The target is the ribonuclease P protein component from Actinomycetes: MPGESTPPTRAGFVVSKAVGGAVVRNKVKRRLRHLMRERVALLSPGSLVVVRALPGAGDADHAQLARDLDAALERLLGGGAR

The starting antibody Fv, numbered sequentially along each chain: VH: QVQLQESGPGLVKPSETLSLTCTVSGFSLKNFAIHWVRQAPGKGLEWLGVISGYGQTTYNTPFTSRLTISVDTSKNQFSLKLSSVTAADTAVYYCARYSFAYNIHWGQGTLVTVSS VL: EIVLTQSPDFQSVTPKEKVTITCRASQSDDSSLHWYQQKPDQSPKLLIKHDNELASGIPSRFSGSGSGTDFTLTINSLEAEDAATYYCQQSYGGVWTFGQGTKLEIK

Modelled complex:
Amino acid sequence: MPGESTPPTRAGFVVSKAVGGAVVRNKVKRRLRHLMRERVALLSPGSLVVVRALPGAGDADHAQLARDLDAALERLLGGGAR
Amino acid sequence: QVQLQESGPGLVKPSETLSLTCTVSGFSLKNFAIHWVRQAPGKGLEWLGVISGYGQTTYNTPFTSRLTISVDTSKNQFSLKLSSVTAADTAVYYCARYSFAYNIHWGQGTLVTVSS
Amino acid sequence: EIVLTQSPDFQSVTPKEKVTITCRASQSDDSSLHWYQQKPDQSPKLLIKHDNELASGIPSRFSGSGSGTDFTLTINSLEAEDAATYYCQQSYGGVWTFGQGTKLEIK
Repeated sequence: MPGESTPPTRAGFVVSKAVGGAVVRNKVKRRLRHLMRERVALLSPGSLVVVRALPGAGDADHAQLARDLDAALERLLGGGAR
Repeated sequence: QVQLQESGPGLVKPSETLSLTCTVSGFSLKNFAIHWVRQAPGKGLEWLGVISGYGQTTYNTPFTSRLTISVDTSKNQFSLKLSSVTAADTAVYYCARYSFAYNIHWGQGTLVTVSS
Repeated sequence: EIVLTQSPDFQSVTPKEKVTITCRASQSDDSSLHWYQQKPDQSPKLLIKHDNELASGIPSRFSGSGSGTDFTLTINSLEAEDAATYYCQQSYGGVWTFGQGTKLEIK
């Protein structure tokens, strides 16, 4: 039976203590989870992607965080946008 | 120079199945998605669904019983089938390629008229 | 389900004036909002992505602002070629939603 469901792509988020206190880290993690929802469909099914937030992520606005995430994903995939 | 070209029958009779093809060129990687959007004459844009380069689909809820979106990766062709059509399905149908950084490319659209 | 409501539905405007179009989301979801322009018989053309980022090749008279549920497209010195219909759009988990559109005509 071809066409059975492929395991979903998974995204993990690592937000270190260098980003801030627990409230700040949870906020950053939530924002990254929201941003990754659309991007997961572009990844190979069944893969695992781990996103590490750098210091300063807690201060970024939505558009900046989206640009940074897309740049990181493009680097990870070896120029998938090309 | 990503290019998308929709093609289809132009005219479809009521109750039949509308079939469209979107051919994508200038791109060989699979990290993208093809969105299908339609626009009835004089009306706004209506999202129908999406398929990833890996074949995973999501459909807009009103269309889940009638819509099938698929891909033939050997031909770089994406297909849309809409069953049991009525005059309300008369529209220009677009495919659009989405990739990271909101890189978006639209086809020129193809008009499908549902008429006896 | 998120509904995007644009205002106004229609506006007749004078060249060189400032035009604003609003888009209101029925709830906040932290999604990016994008703006498109569509001229008759043409495909939609991306103007603004991610709330406020100008798309490639788009004149600087166009700008986007807003956050949460309230977003604005601004045209800072309307030109005749800007007569078109404008749509806001969000993507949430790969699902797209469009506003109903705002038609601008030149007076």

Nothing here has been measured; all structures and binding effects are predicted.

If we make heavy-chain Asn103Met, do we lose predicted affinity?

No, it is kept. In CDR-H3, Asn103 only grazes target Glu74, and methionine finds no lasting partner, so this position seems to contribute little. The starting design remains the template, the best design so far.

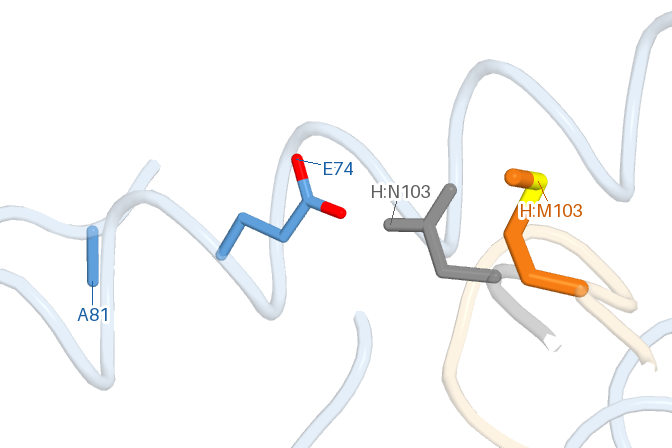
Heavy-chain Asn103Met near target Glu74 and Ala81, with the old side chain gray, the new one orange and target residues blue. Here and below, any dashes link polar atoms that lie close in one sampled model; the text goes by what most predictions agree on, which may be fewer bonds.

Is the heavy-chain Phe100Tyr + Ala101Val mutant predicted to bind the target more strongly?

No, it appears comparable. In CDR-H3, Tyr100 keeps much of phenylalanine's hydrophobic seat and adds a backbone hydrogen bond with target Arg39, while Val101 rests against target Ala81. Heavy-chain Asn31, however, loses its hydrogen bond to the backbone of target Leu42. Gains and losses may cancel, and neither swap is kept.

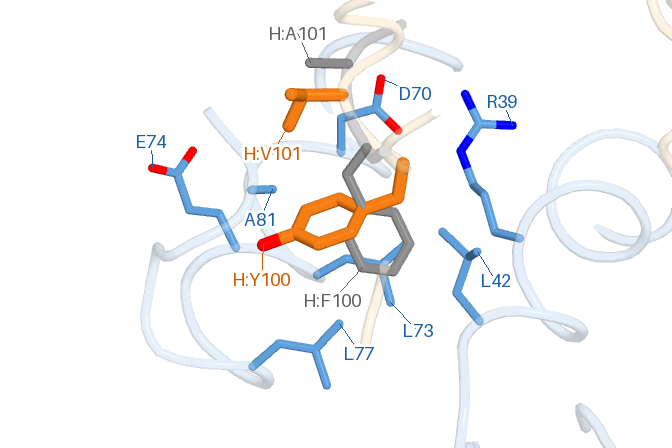
Heavy-chain Phe100Tyr + Ala101Val with target Arg39, Leu42, Leu73, Leu77 and Ala81.

What would you expect if heavy-chain Phe100Leu were applied to the template?

Expect stronger binding, probably. Leucine retains contact with target Arg39, Leu42 and Leu73, and trades Leu77 for Asp70 and Glu74. A branched aliphatic side chain may fit between these helices more comfortably than a ring. Light-chain Asp30 also gains a salt bridge with target Arg30. This mutant becomes the template.

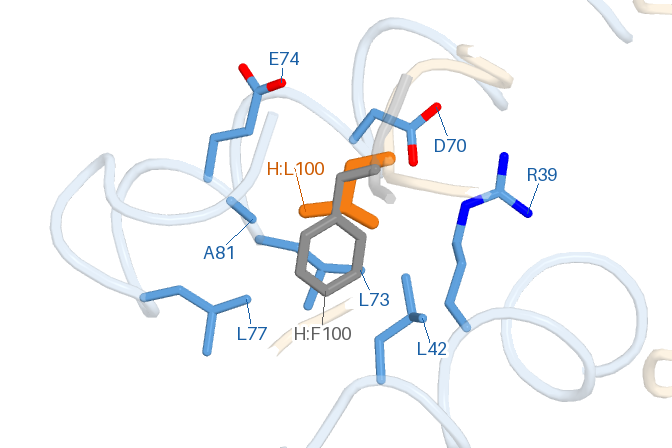
Heavy-chain Phe100Leu among target Arg39, Leu42, Asp70, Leu73, Glu74 and Leu77.

Imagine a mutant that differs from the template only by heavy-chain Ala101His + light-chain Ser31Tyr. How would its affinity compare?

It is predicted to be higher. His101 preserves alanine's backbone hydrogen bond with target Asp70, packs against that residue and hydrogen-bonds to target Glu74. In CDR-L1, Ser31 hardly reached target His62, whereas Tyr31 lies against target His34. Either larger side chain could be responsible, and both enter the template.

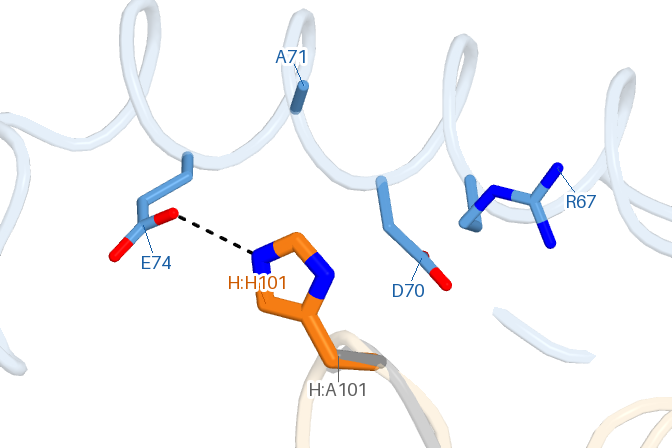
Heavy-chain Ala101His beside target Arg67, Asp70, Ala71 and Glu74.

How does predicted binding shift, if at all, with heavy-chain Asn31Met + light-chain His50Trp?

It shifts downward. In CDR-H1, Met31 still touches target Leu77 but lacks the amide that bonded to the backbone of target Leu42. In CDR-L2, Trp50 keeps target Ala63 and Ala66 but exchanges His62 for Arg67. The missing bond or the bulkier ring could be at fault, and both swaps are dropped.

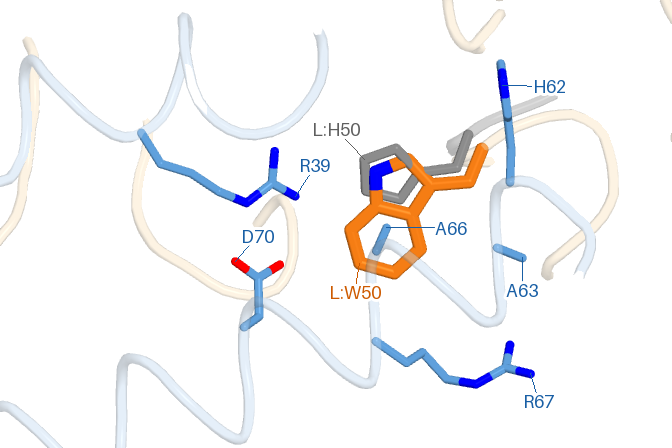
Light-chain His50Trp facing target His62, Ala63, Ala66 and Arg67.

Would the light-chain Asn52Tyr mutant be expected to bind better or worse than the template?

Neither; about the same. Both residues hydrogen-bond from CDR-L2 to target Asp61. The ring adds packing against target Asp61 and Ala63, perhaps offset as its light-chain neighbors Asp51 and Glu53 lose packing against target His62 and Arg67, respectively. The template keeps Asn52.

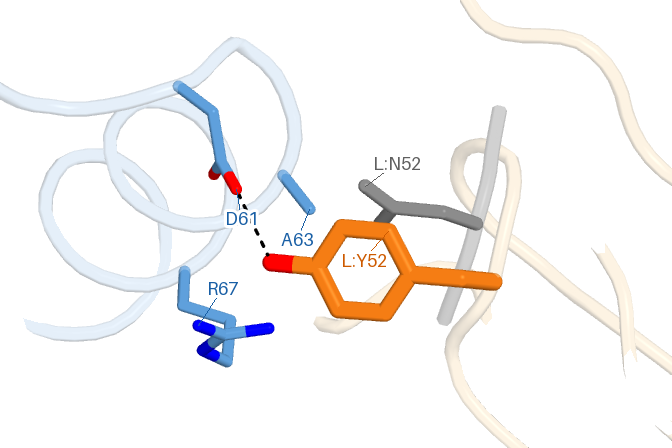
Light-chain Asn52Tyr with target Asp61, Ala63 and Arg67.

If we make heavy-chain Lys30Trp + light-chain Ser32Asn, do we lose affinity?

Yes, predicted affinity falls. Lys30 only skimmed target Leu42, and tryptophan makes no stable contact. Asn32, in CDR-L1, forfeits serine's hydrogen bond to target His62, and nearby light-chain contacts with target Asp61 and His62 loosen. That makes the light-chain swap the likelier cause, though it is not tried alone. Neither is kept.

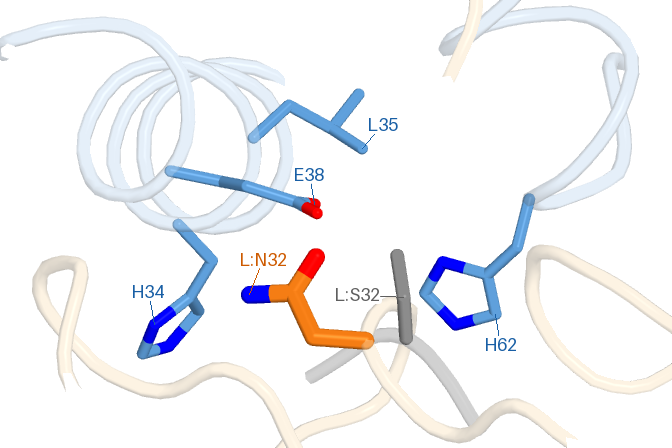
Light-chain Ser32Asn near target His34, Leu35, Glu38 and His62.

Is the heavy-chain Lys30Asp mutant predicted to bind more strongly?

No, it appears comparable. Aspartate gives up lysine's faint touch on target Leu42 and finds no replacement. Tolerance of a reversed charge suggests that this CDR-H1 position lies outside the working interface. The template is unchanged.

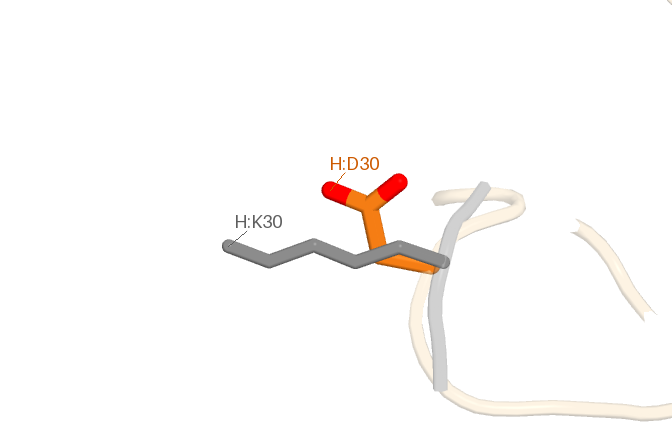
Heavy-chain Lys30Asp, with no target residue close enough to draw.

What would you expect from applying light-chain Ser32Arg + Ser91Arg?

Expect weaker binding, likely. Arg32 still hydrogen-bonds to target His62 and extends to Leu35 and Glu38. In CDR-L3, Arg91 turns a marginal contact with target Glu38 into a salt bridge, but sits near the positive charge of target Arg39. Repulsion or crowding may outweigh the added contacts, and the template keeps its serines.

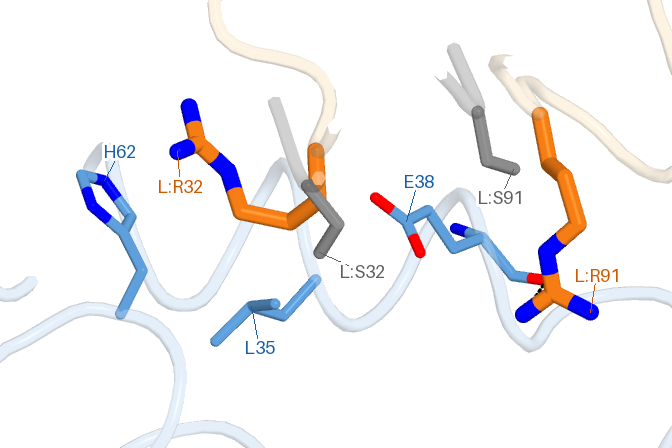
Light-chain Ser32Arg + Ser91Arg with target Leu35, Glu38 and His62.

Imagine the template with only heavy-chain Ser99Ala changed. How would its affinity compare?

Modelled affinity is higher. Serine merely brushed target Leu42, and alanine adds only glancing contact with target Ala81 and Arg82. Around it in CDR-H3, however, Arg97 now hydrogen-bonds to the backbone of target Arg82, and Leu100 pairs backbone to backbone with target Ala81. Removing the hydroxyl may let the target's C-terminus settle against the loop. Ala99 joins the template.

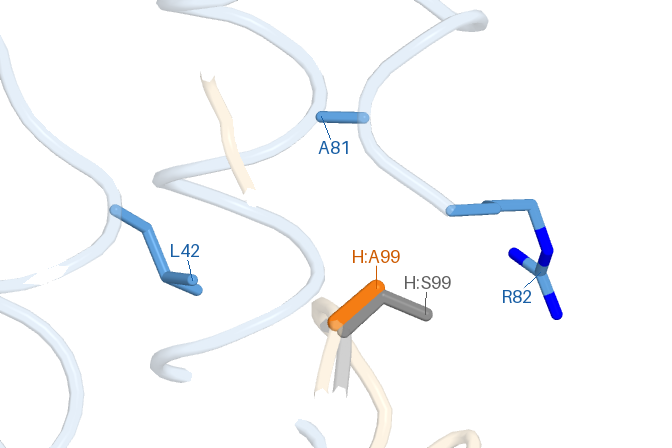
Heavy-chain Ser99Ala near target Leu42, Ala81 and Arg82.

Can you tell me how predicted binding shifts, if at all, with heavy-chain Tyr54Asn + light-chain Asp30Tyr?

It shifts sharply downward. In CDR-H2, Tyr54 covered target loop residues Leu43, Ser44 and Pro45, while asparagine reaches only Pro45. In CDR-L1, Tyr30 spreads along a target helix but replaces the salt bridge to target Arg30 with a hydrogen bond. The backbone bonds to the target's C-terminus also vanish. Lost aromatic packing and lost charge pairing may both matter, and neither swap is retained.

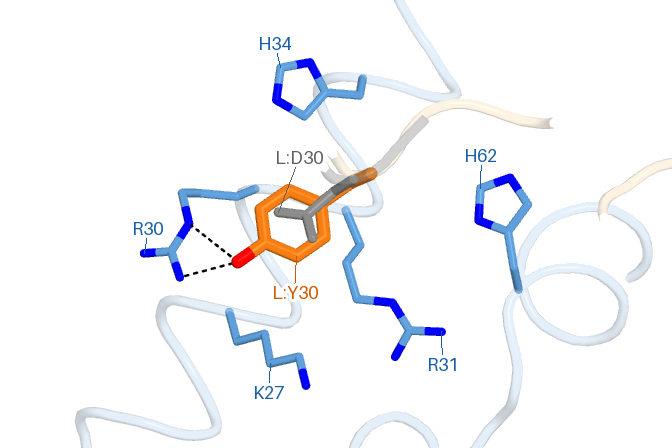
Light-chain Asp30Tyr alongside target Lys27, Arg30, Arg31, His34 and His62.

Would the heavy-chain His101Ser mutant bind better or worse than the template?

Far worse, by prediction. Serine keeps the hydrogen bonds to target Asp70 and Glu74 but loses the ring's packing against Asp70 and Arg82, and neighboring CDR-H3 residues release the target's C-terminal backbone. Hydrogen bonding alone seems insufficient here, with histidine's bulk probably helping to seat that tail. His101 stays.

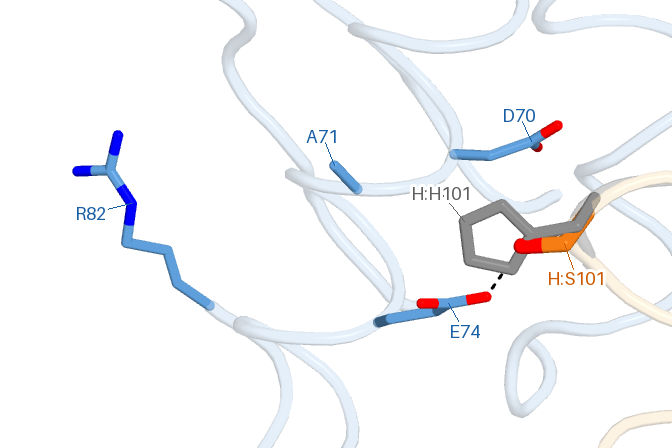
Heavy-chain His101Ser with target Asp70, Ala71, Glu74 and Arg82.

If we make heavy-chain Leu100Val, do we lose affinity?

No, computed affinity holds. The shorter valine leaves target Leu42 and Leu73, keeps Glu74 and Ala81, and picks up Asp70 and Arg82. This site apparently accepts either branched aliphatic residue. The template retains leucine.

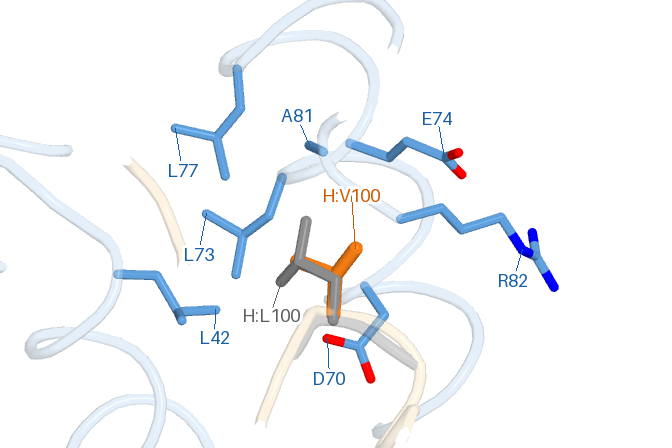
Heavy-chain Leu100Val among target Leu42, Asp70, Leu73, Glu74, Ala81 and Arg82.

Is the light-chain Ser32Pro mutant predicted to bind the target more strongly?

Yes, it appears to. In the current template, serine has only a tenuous contact with target His62, whereas proline nestles against it. Light-chain Asp30 gains a salt bridge with target Arg31, and light-chain His50 a hydrogen bond to target Arg39. The compact, rigid ring may steady CDR-L1 in a favorable shape. Pro32 is carried forward.

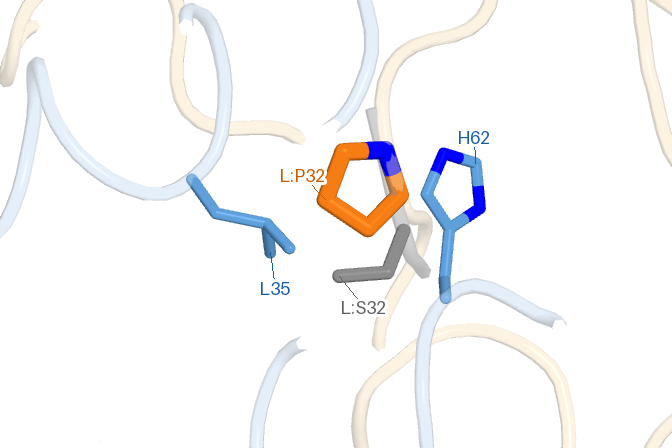
Light-chain Ser32Pro beside target Leu35 and His62.

What would you expect if heavy-chain Ser28Leu were applied?

Expect roughly unchanged binding. In CDR-H1, serine rests against target Gly80, while leucine holds no consistent contact. Heavy-chain Asn31 also loses its bond to target Leu42, and the contacts do not explain why these losses cost so little. Ser28 stays.

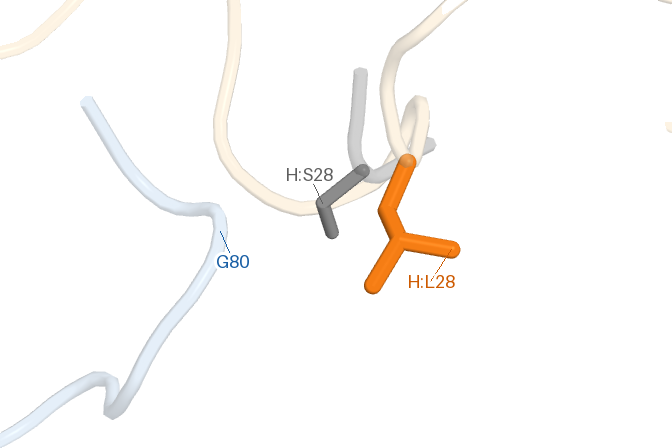
Heavy-chain Ser28Leu near target Gly80.

The best design overall, predicted to bind far better than the start, carries heavy-chain Ser99Ala + Phe100Leu + Ala101His and light-chain Ser31Tyr + Ser32Pro: VH: QVQLQESGPGLVKPSETLSLTCTVSGFSLKNFAIHWVRQAPGKGLEWLGVISGYGQTTYNTPFTSRLTISVDTSKNQFSLKLSSVTAADTAVYYCARYALHYNIHWGQGTLVTVSS VL: EIVLTQSPDFQSVTPKEKVTITCRASQSDDYPLHWYQQKPDQSPKLLIKHDNELASGIPSRFSGSGSGTDFTLTINSLEAEDAATYYCQQSYGGVWTFGQGTKLEIK

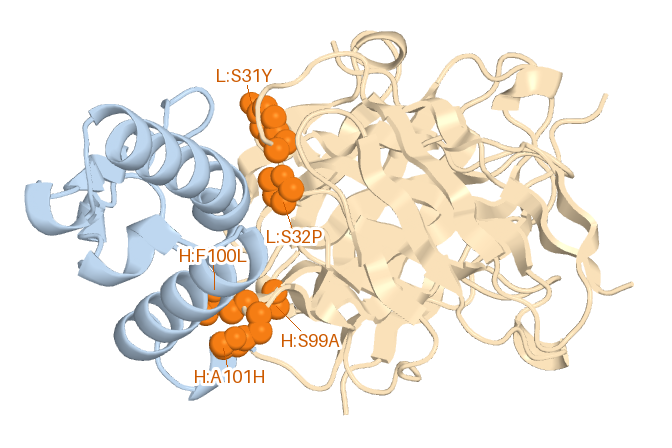
The final complex, with the target pale blue, the binder pale orange and side chains that differ from the start as orange spheres.

What does this target want from a binder?

In the heavy chain, the predictions favor a small nonpolar residue at 99, leucine or valine at 100, and histidine at 101 for packing as well as hydrogen bonding. Together these engage target Leu42, the helix bearing Asp70 and Glu74, and the C-terminal Ala81 and Arg82. In the light chain, they favor proline at 32 against target His62, and possibly tyrosine at 31 against target His34.

Evidence from paired swaps also supports keeping an aromatic at heavy-chain 54 over the target's Leu43 to Pro45 loop, and an acid at light-chain 30 facing target Arg30 and Arg31. Heavy-chain 28, 30 and 103 offer little with the residues tried.

The predictions argue against shrinking heavy-chain 101, putting arginines at light-chain 32 and 91 together, or combining heavy-chain Met31 with light-chain Trp50, or heavy-chain Trp30 with light-chain Asn32. Side chains that match the local shape and charge appear to matter more than simply touching more of the target.